The target is a bacterial ABM domain-containing protein.

Target sequence: MIIILARINVRPEKRRELRLTFQAIVEQLRKERGCLRANFYQAAENENEFLVVEEWATHKDTNDHLASDLITVLIGAGSLMVRPPEIMIHTVNNSKKFGSDYQ

Starting antibody Fv, with the heavy chain (HC) and light chain (LC) each numbered sequentially: VH: QVQLVQSGAEVKKPGASVKVSCKASGYTFTDYSISWVRQAPGQGLEWMGVILLGILTLYAQKLQGRVTMTTDTSTSTAYMELRSLRSDDTAVYYCARGHGTGPGVWGQGTTVTVSS VL: DIQMTQSPSSLSASVGDRVTITCRASEDVYFFLSWYQQKPGKAPKLLIYAASRLATGVPSRFSGSGSGTDFTLTISSLQPEDFATYYCQQQYNGFTFGQGTKLEIK

Co-folded model of the target and the binder:
């Protein structure tokens, strides 16, 4: 499983536009092969900070996503940001739901 | 099949405006981005701008202030309007859909001639 | 704007030759680079996207490589229908094209 985290700092005057853009982005992400989850969050402690969380089934699905037209939309949305988004890609070797060991 | 069909050739005088249409078919219009590209006679390709998922529009810096790109989702049609035309705006104007998960698709081109 | 410089501007080659065309970006564009083929009087066709991915329906003799600022399009065995002008385009910032490479068949 692969997790992608994009940390975003919006220009305050562009906050509504960024919110609408990323709502559309995550709707499209959920349609892509191998996307297990995609969510867009606003930080409670700073209304101009956002996080995109993506979960992908395989490296192949992730690589196909990173080569898609949708990734250029995410990059193009940088025009709404104070600085380029910080994008981290995590390969998950092991996942365990909290408390599952006792069932 | 996926198609982009553009409006017909136009002849304009300097200072006028032109609006080129690009009608899409064979796919969900709002799922893809539409780019506009032009080519002056005997010259290379020049990117003009893109409408990303019908939401975010980016323009080439050279054309900022003279170009407007819009969509009409009810007719699956993209539009490009170039204002304050000059003779060096004479070109073939193309619309193109992003590559996504399928082949890149281009319109047939629209010749715009700007002459005095 | 990111400038894209192609080399050579033109070349002549024979059927069966291996042909290499290069594209250099003025700034890092990572892997966000596409290659297009254009024949006279026709719209461009996408050949390669994301630096190295072959577009649907494109013959396997076409390949792309590179990342960052230096990119290469290779035709492993030139065919008569490959006579065209080739363009690179960066899709990272401003979506700019290279000036083109005209490929002529001897």
């Amino acid at each position: 499983m692969i997790i992608i985290l994009a940390r975003i700092n919006v220009r305050p005057e562009k906050r509504r536009e960024l919110r609408l853009t990323f709502q559309a982005i995550v709707e499209q992400l959920r349609k892509e092969r191998g996307c297990l989850r995609a969510n867009f969050y606003q930080a409670a402690e700073n209304e101009n900070e956002f996080l995109v969380v993506e979960e992908w089934a395989t490296h192949k699905d992730t690589n196909d996503h990173l080569a898609s037209d949708l990734i250029t939309v995410l990059i193009g949305a940088g025009s709404l940001m104070v600085r380029p988004p910080e994008i981290m890609i995590h390969t998950v070797n092991n996942s365990k739901k909290f408390g599952s060991d006792y069932q | 099949q996926v198609q982009l069909v553009q409006s017909g050739a136009e002849v304009k005088k300097p200072g006028a405006s032109v609006k080129v249409s690009c009608k899409a078919s064979g796919y969900t219009f709002t799922d893809y981005s539409i780019s506009w590209v032009r080519q002056a006679p005997g010259q290379g390709l020049e990117w003009m701008g893109v409408i990303l998922l019908g939401i975010l529009t980016l323009y080439a810096q050279k054309l900022q202030g003279r170009v407007t790109m819009t969509t009409d989702t009810s007719t699956s049609t993209a539009y490009m309007e170039l204002r304050s035309l000059r003779s060096d705006d004479t070109a073939v104007y193309y619309c193109a859909r992003g590559h996504g998960t399928g082949p890149g698709v281009w319109g047939q081109g629209t010749t715009v001639t700007v002459s005095s | 704007d990111i400038q894209m410089t192609q080399s050579p501007s033109s070349l002549s080659a024979s059927v069966g030759d291996r042909v290499t065309i290069t594209c250099r970006a003025s700034e890092d564009v990572y892997f966000f680079l596409s290659w297009y083929q254009q024949k006279p009087g026709k719209a461009p066709k996408l050949l390669i996207y994301a630096a190295s991915r072959l577009a649907t329906g494109v013959p396997s003799r076409f390949s792309g490589s590179g990342s960052g600022t230096d990119f290469t399009l290779t035709i492993s065995s030139l065919q008569p229908e490959d006579f065209a002008t080739y363009y690179c385009q960066q899709q990272y910032n401003g979506f700019t094209f290279g000036q083109g490479t005209k490929l002529e068949i001897k």

All structures and changes in binding described here are computed predictions, and none has been confirmed by measurement.

Would you expect LC Phe31→Trp + LC Tyr49→Asp to help this binder engage the target? No, the pair is predicted to hinder engagement. LC Phe31, in CDR-L1, rests against target Leu66, which the larger Trp only grazes. Framework LC Tyr49 covers target Ala67, while Asp has no lasting contact. LC Ala50 also leaves Ala67, and LC Arg53 loses its hydrogen bond to the target Asn63 backbone. A short, charged residue probably covers this nonpolar spot poorly, though either mutation could be responsible. The starting design remains the running best.

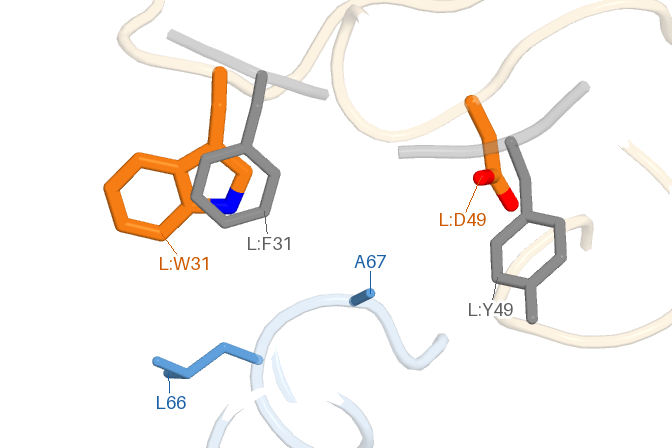
LC Phe31→Trp + LC Tyr49→Asp near target Leu66 and Ala67, with old side chains gray, new ones orange and target residues blue. The close-ups each come from a single predicted structure, whose polar contacts are dashed; the text counts only contacts that most of the models share.

How would you rate HC Asp31→Glu + LC Arg53→Ser for binding? Very harmful, according to the prediction. HC Asp31, in CDR-H1, hydrogen-bonds to target Gln28 and forms a salt bridge with target Lys31. LC Arg53, in CDR-L2, bonds to the target's Asn63 backbone, pairs with Asp64 and lies against Ala67. The mutant cannot be placed reliably, so its contacts are unknown. Ser lacks the reach and charge of Arg, a plausible cost, but Glu may contribute too.

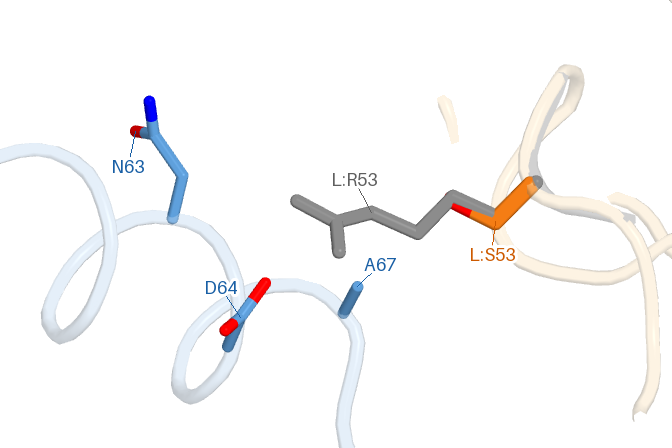
LC Arg53→Ser, overlaid on the earlier design's pose, with target Asn63, Asp64 and Ala67.

Good or bad for binding: HC Leu52→Val + LC Phe32→Ile? Predicted to be very bad. HC Leu52, in CDR-H2, touches target Val73, and LC Phe32, in CDR-L1, lies against target Ile71 and Ile75. No dependable binding geometry emerges for the mutant. Both replacements are smaller and branch close to the backbone, so they may fall short of this hydrophobic helix.

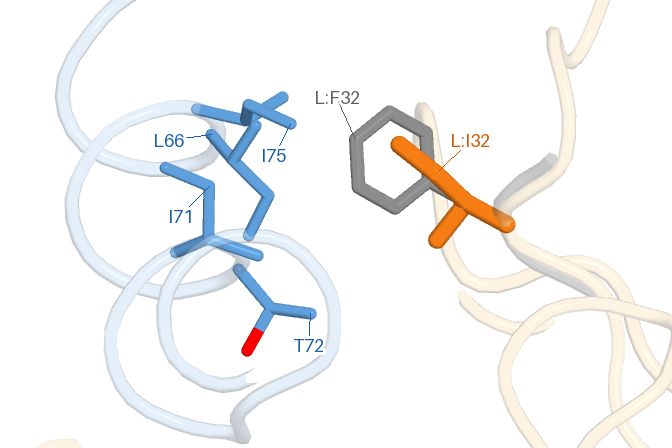
LC Phe32→Ile, superimposed on the earlier design's pose, with target Leu66, Ile71, Thr72 and Ile75.

If HC Gly98→Asp + LC Tyr49→Asp went into the binder, would the complex be more or less stable? Much less stable, as modelled. HC Gly98, in CDR-H3, sits at the edge of contact with target Asp69, and LC Tyr49 covers target Ala67. The mutant's position on the target is uncertain. A new carboxylate might repel Asp69, and the LC ring is again removed, but these effects cannot be separated.

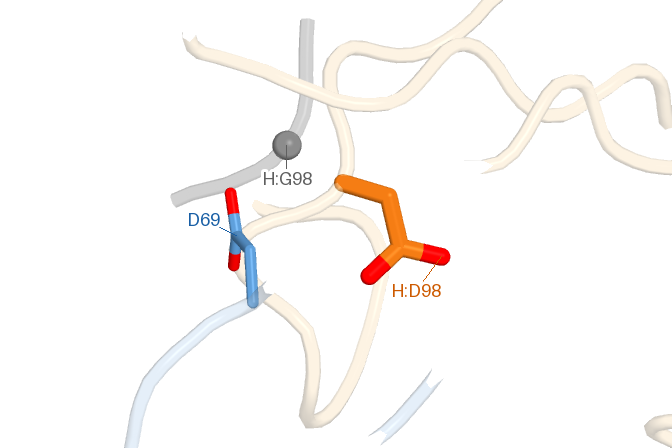
HC Gly98→Asp beside target Asp69.

Could HC Asp31→Ser + HC Leu52→Phe weaken the interaction with the target? Unlikely; the pair is predicted to strengthen it. HC Ser31 keeps the hydrogen bond to target Gln28 while giving up the salt bridge to target Lys31. Where HC Leu52 reached only target Val73, Phe spreads across Thr72, Val73 and Gly76. Glycine leaves room on a helix surface that a flat ring can fill, which may explain the gain, although neither mutation is tested alone. Both enter the running best.

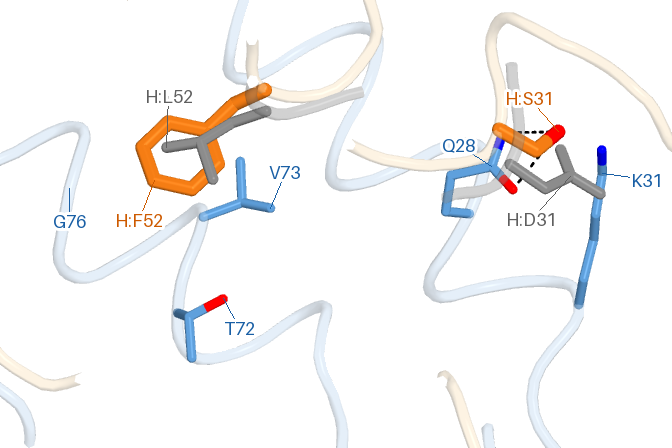
HC Leu52→Phe + HC Asp31→Ser with target Gln28, Lys31, Thr72, Val73 and Gly76.

Should HC His99→Lys + HC Gly100→His help the binder engage the target? No, the prediction is poorer engagement. In CDR-H3, HC Lys99 keeps the backbone hydrogen bond that His made to target Asp69, without adding a salt bridge. HC Gly100 only brushes target Ser68 and Asp69, whereas His leans on Ser68 and bonds to Asp69 through its backbone. These contacts do not explain the decline; perhaps the loop needs glycine's flexibility.

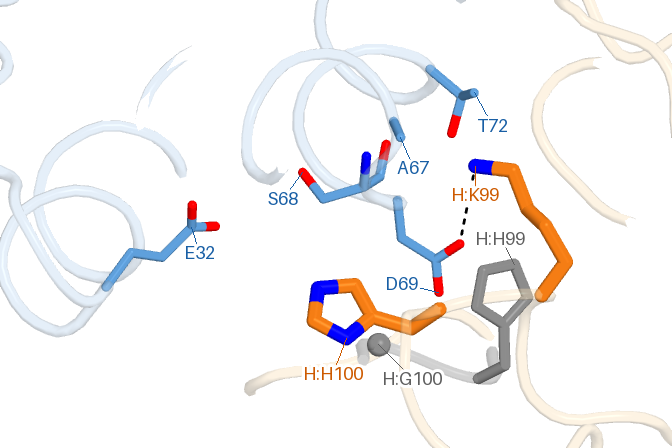
HC Gly100→His + HC His99→Lys with target Glu32, Ala67, Ser68, Asp69 and Thr72.

How does HC Phe52→Trp + HC Leu56→Val rate as a change to binding? Predicted to be severely harmful. HC Trp52 abandons target Thr72, Val73 and Gly76 for Ile25, Gln28 and Leu70. Further along CDR-H2, HC Leu56 spans target Thr21, Ala77 and Leu80, while Val meets Thr21 and Val73. HC Ser31 loses its bond to Gln28, and HC Leu53 leaves target Ala24 and Ile25. New contacts from LC Gln91 to target Thr72 and LC Tyr92 to target Pro84 do not compensate. The rearrangement suggests that Trp is too bulky, Val too short, or both.

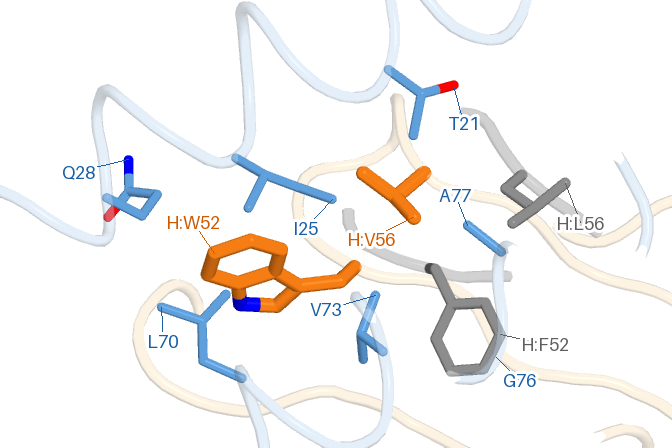
HC Phe52→Trp + HC Leu56→Val with target Thr21, Ile25, Gln28, Leu70, Val73, Gly76 and Ala77.

Is LC Phe31→Tyr good or bad for binding? Good, by prediction. The ring still rests against target Leu66, and the added hydroxyl allows a hydrogen bond to that residue's backbone. HC Phe52 slips off target Thr72, yet the design improves. This lone mutation earns the credit, probably because it adds a polar anchor while preserving the ring's fit, which the earlier Trp did not preserve. LC Tyr31 joins the running best.

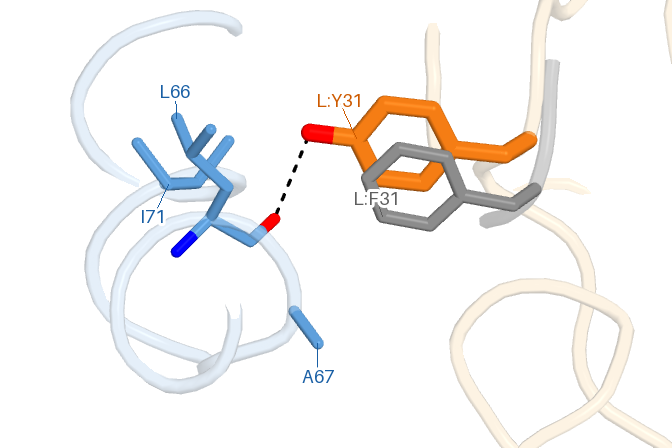
LC Phe31→Tyr with target Leu66, Ala67 and Ile71.

With HC Ile34→Met + HC His99→Tyr, would the complex be more or less stable? It is computed to be more stable. HC position 34, in CDR-H1, has no persistent target contact as Ile or Met. HC His99 skims target Ala67, Ser68 and Asp69, and Tyr holds no lasting contact at all. The gains appear elsewhere: HC Gly100 and HC Thr101 form backbone-to-backbone hydrogen bonds with target Asp69 and Ala67, respectively, and HC Phe52 regains target Thr72. One or both mutations may settle CDR-H3 into a better shape. Both are carried into the running best.

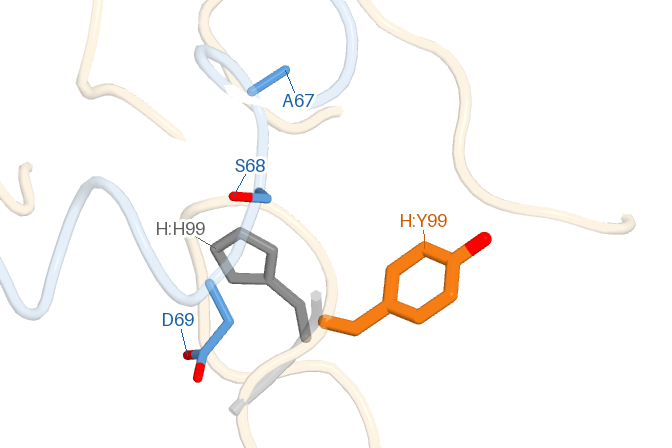
HC His99→Tyr near target Ala67, Ser68 and Asp69.

Could HC Leu53→Phe + HC Ile55→Val weaken the interaction? Yes, it is expected to weaken it greatly. In CDR-H2, HC Leu53 nestles among target Ala24, Ile25, Gln28 and Val73; Phe keeps these and adds Leu70. HC Val55 sits more firmly against target Leu20 and Thr21 than Ile did. HC Tyr99 also gains a backbone bond to target Asp69, and HC Thr101 meets target Ser68. However, HC Ser33 loses its backbone bond to Asp69, and HC Phe52 leaves target Thr72 and Gly76. The extra ring may win contacts by displacing its neighbours.

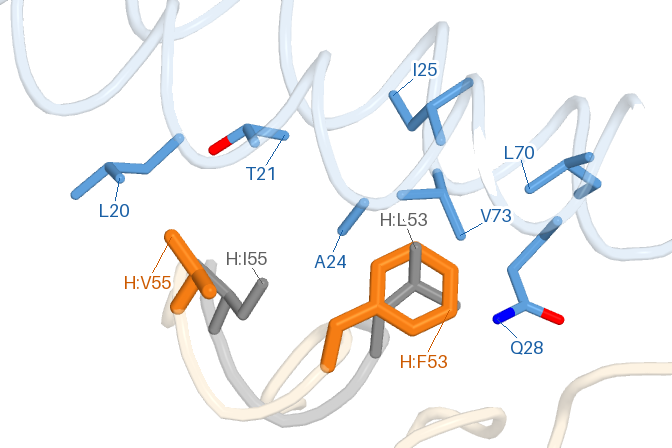
HC Leu53→Phe + HC Ile55→Val with target Leu20, Thr21, Ala24, Ile25, Gln28, Leu70 and Val73.

Would you expect HC Ser33→Ile to help the binder engage the target? No, it should hinder engagement badly, according to the model. HC Ser33, in CDR-H1, hydrogen-bonds to target Asp69 through both backbone and side chain. Ile trades these bonds for contact with target Thr72 and Val73. HC Gly100 also loses its bond to Asp69, although HC Tyr99 gains one. HC Phe52 leaves Thr72, and HC Leu53 leaves target Gln28. A bulky nonpolar group seems to crowd a site suited to a small polar one.

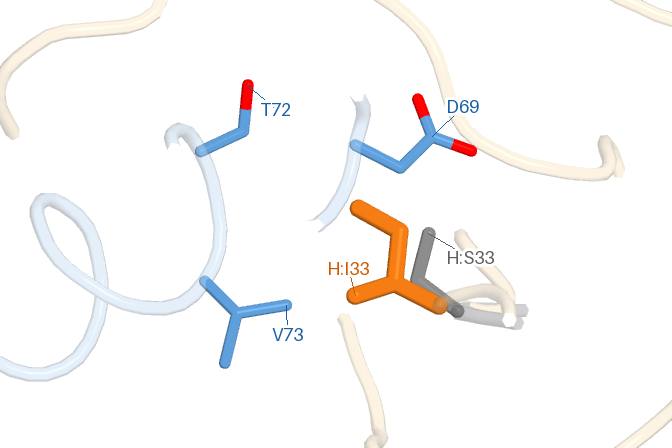
HC Ser33→Ile with target Asp69, Thr72 and Val73.

How would you rate LC Val29→Ile + LC Tyr30→Ile for binding? Neutral, in the prediction. Neither CDR-L1 position keeps up a target contact before or after mutation, which probably explains the tolerance. The running best stays as it is.

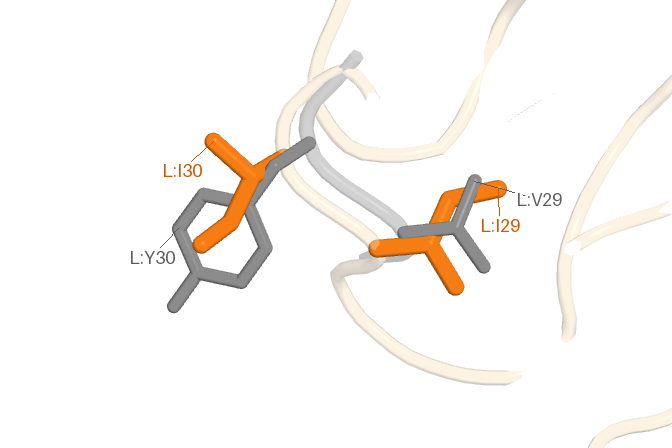
LC Val29→Ile + LC Tyr30→Ile, with no target residue close enough to draw.

Good or bad for binding: HC Leu58→Thr + LC Tyr92→Phe? Predicted to be bad. HC Leu58, in CDR-H2, lies over target Gly76, and the shorter, more polar Thr loses that contact. In CDR-L3, LC Phe92 meets target Ile75 just as Tyr did. HC Phe52, Leu53 and Leu56 also lose touch with target Thr72, Gln28 and Thr21, respectively. Loosening of CDR-H2 is the likelier cause, though the missing LC hydroxyl cannot be ruled out.

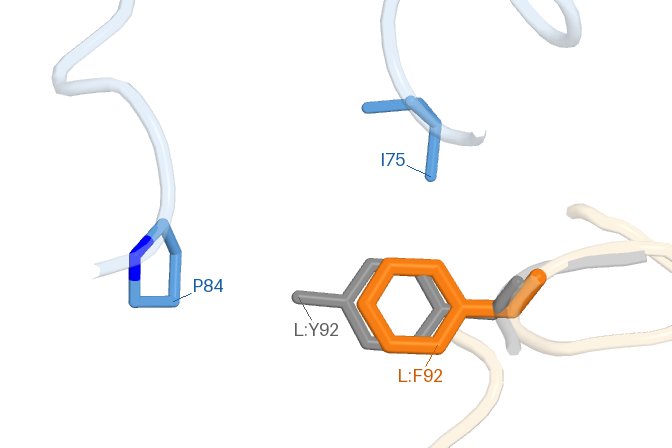
LC Tyr92→Phe with target Ile75 and Pro84.

If HC Leu53→Phe + HC Ile55→Leu went in, would the complex be more or less stable? Less stable, as computed. HC Phe53 again reaches target Leu70 and keeps Ile25, Gln28 and Val73, but this time loses Ala24. HC Leu55, like Ile, only skims target Leu20, Thr21 and Ala24, now brushing Glu17 too. HC Phe52 once more leaves target Gly76. That shared loss points toward crowding by HC Phe53, although it is never tested alone.

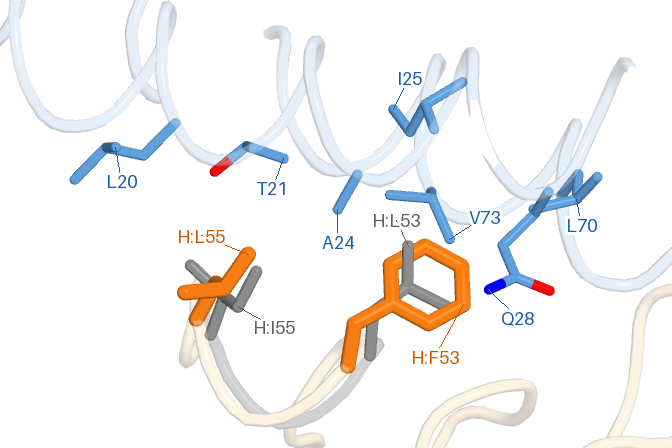
HC Leu53→Phe + HC Ile55→Leu with target Leu20, Thr21, Ala24, Ile25, Gln28, Leu70 and Val73.

Could HC Pro103→Asp weaken the interaction? Unlikely; it is predicted to stay similar. Neither residue holds a target contact from this CDR-H3 position. Elsewhere, HC Ile55 settles against target Leu20 and Thr21, and HC Tyr99 bonds to the target Ala67 backbone. Meanwhile, HC Ser33 loses its bonds to target Asp69, and HC Phe52 leaves target Thr72. The shifts may cancel out, and they suggest that lost bonds alone do not explain the cost of HC Ile33. The mutation is not kept.

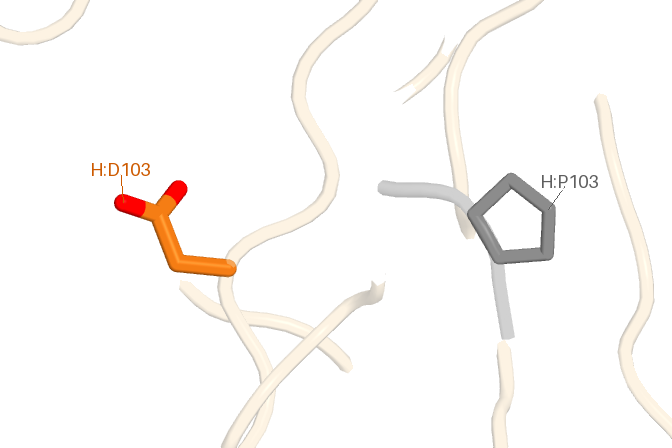
HC Pro103→Asp, with the old binder overlaid on the new pose and no target residue close enough to draw.

Would LC Tyr30→Ile on its own help the binder engage the target? No, predicted engagement is about the same. Neither side chain maintains contact with the target, so the ring appears dispensable. The running best is unchanged.

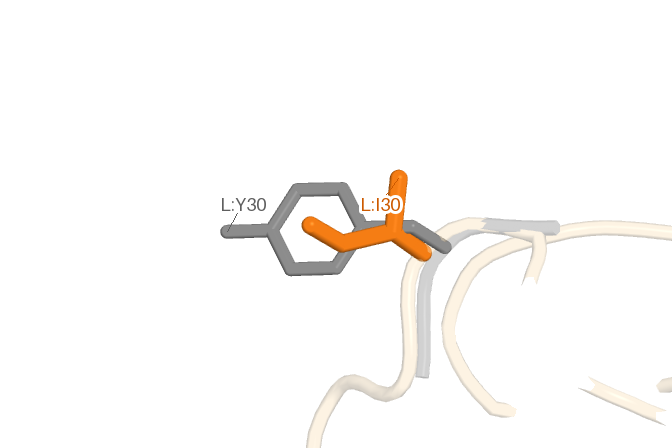
LC Tyr30→Ile, with no target residue near enough to show.

How does HC Ser31→Asp + LC Tyr31→Phe rate for binding? Strongly harmful, as modelled. Both mutations restore starting residues. HC Asp31 keeps the bond to target Gln28, presses against it and recovers the salt bridge to target Lys31. LC Phe31 still touches target Leu66 but cannot bond to its backbone. HC Thr101 loses its bond to target Ala67, HC Leu53 leaves target Val73, and LC Phe32 leaves target Thr72, which LC Phe95 now meets. The salt bridge does not rescue the mutant. Losing the hydroxyl probably matters, given its earlier benefit, but Asp may share the blame.

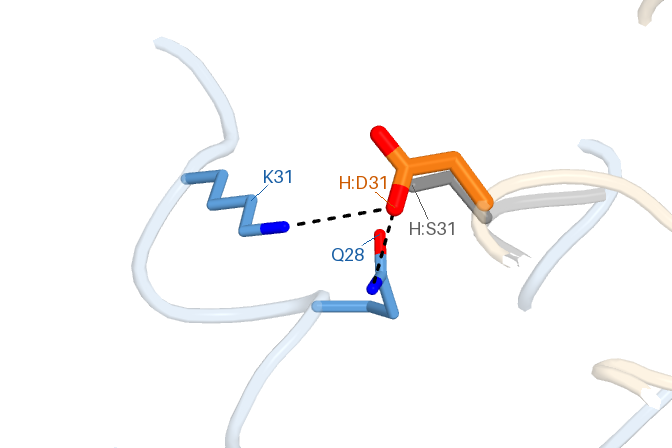
HC Ser31→Asp with target Gln28 and Lys31.

Good or bad for binding: LC Val29→Ile alone? Neither, by prediction. Val and Ile both lack a lasting target contact, and the extra carbon seems easily accommodated. The mutation is not adopted.

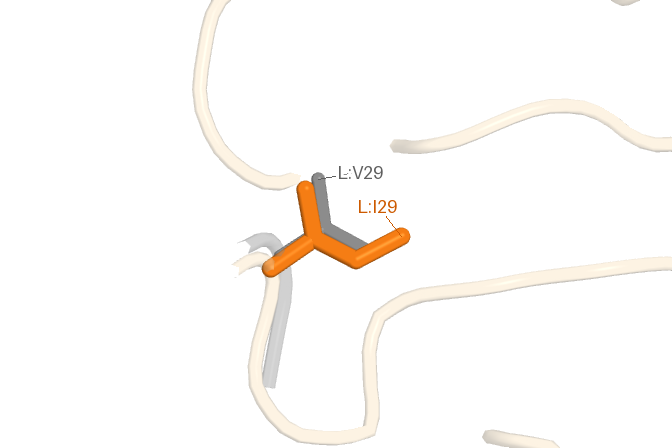
LC Val29→Ile, with no target residue within drawing range.

The overall best design carries HC Asp31→Ser + HC Ile34→Met + HC Leu52→Phe + HC His99→Tyr + LC Phe31→Tyr. It is predicted to bind far better than the starting design, and its interface is modelled with confidence.

Final sequence: VH: QVQLVQSGAEVKKPGASVKVSCKASGYTFTSYSMSWVRQAPGQGLEWMGVIFLGILTLYAQKLQGRVTMTTDTSTSTAYMELRSLRSDDTAVYYCARGYGTGPGVWGQGTTVTVSS VL: DIQMTQSPSSLSASVGDRVTITCRASEDVYYFLSWYQQKPGKAPKLLIYAASRLATGVPSRFSGSGSGTDFTLTISSLQPEDFATYYCQQQYNGFTFGQGTKLEIK

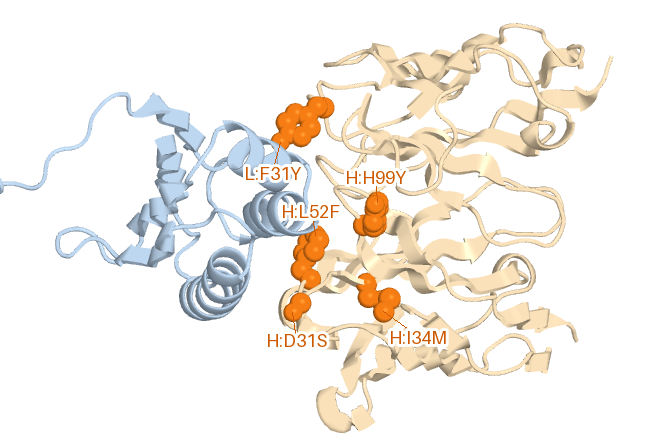
The whole final complex, with the target pale blue, the binder pale orange and side chains that differ from the start shown as orange spheres.

For this target, the predictions favor well-fitted hydrophobic side chains along its helices. HC Phe52 covers target Thr72, Val73 and Gly76, supported by leucines at HC 53, 56 and 58. LC Phe32 and Tyr92 meet target Ile75, while LC Tyr49 and Ala50 cover target Ala67.

They also favor precisely placed polar groups: HC Ser31 at target Gln28, the small HC Ser33 at target Asp69, LC Tyr31 at the target Leu66 backbone, and the long, positive LC Arg53 at target Asn63 and Asp64. The backbone of HC Gly100 and Thr101 should stay within bonding reach of target Asp69 and Ala67. LC 29, LC 30 and HC 103 tolerate the changes tried, and the salt bridge to target Lys31 appears unnecessary.

The clearest thing to avoid is a bulky nonpolar residue such as Ile at HC 33. On the less certain evidence of paired mutations, the predictions also disfavor Trp at HC 52 or LC 31, Phe at HC 53, Asp at LC 49 or HC 98, and shortening the side chains that carry the interface.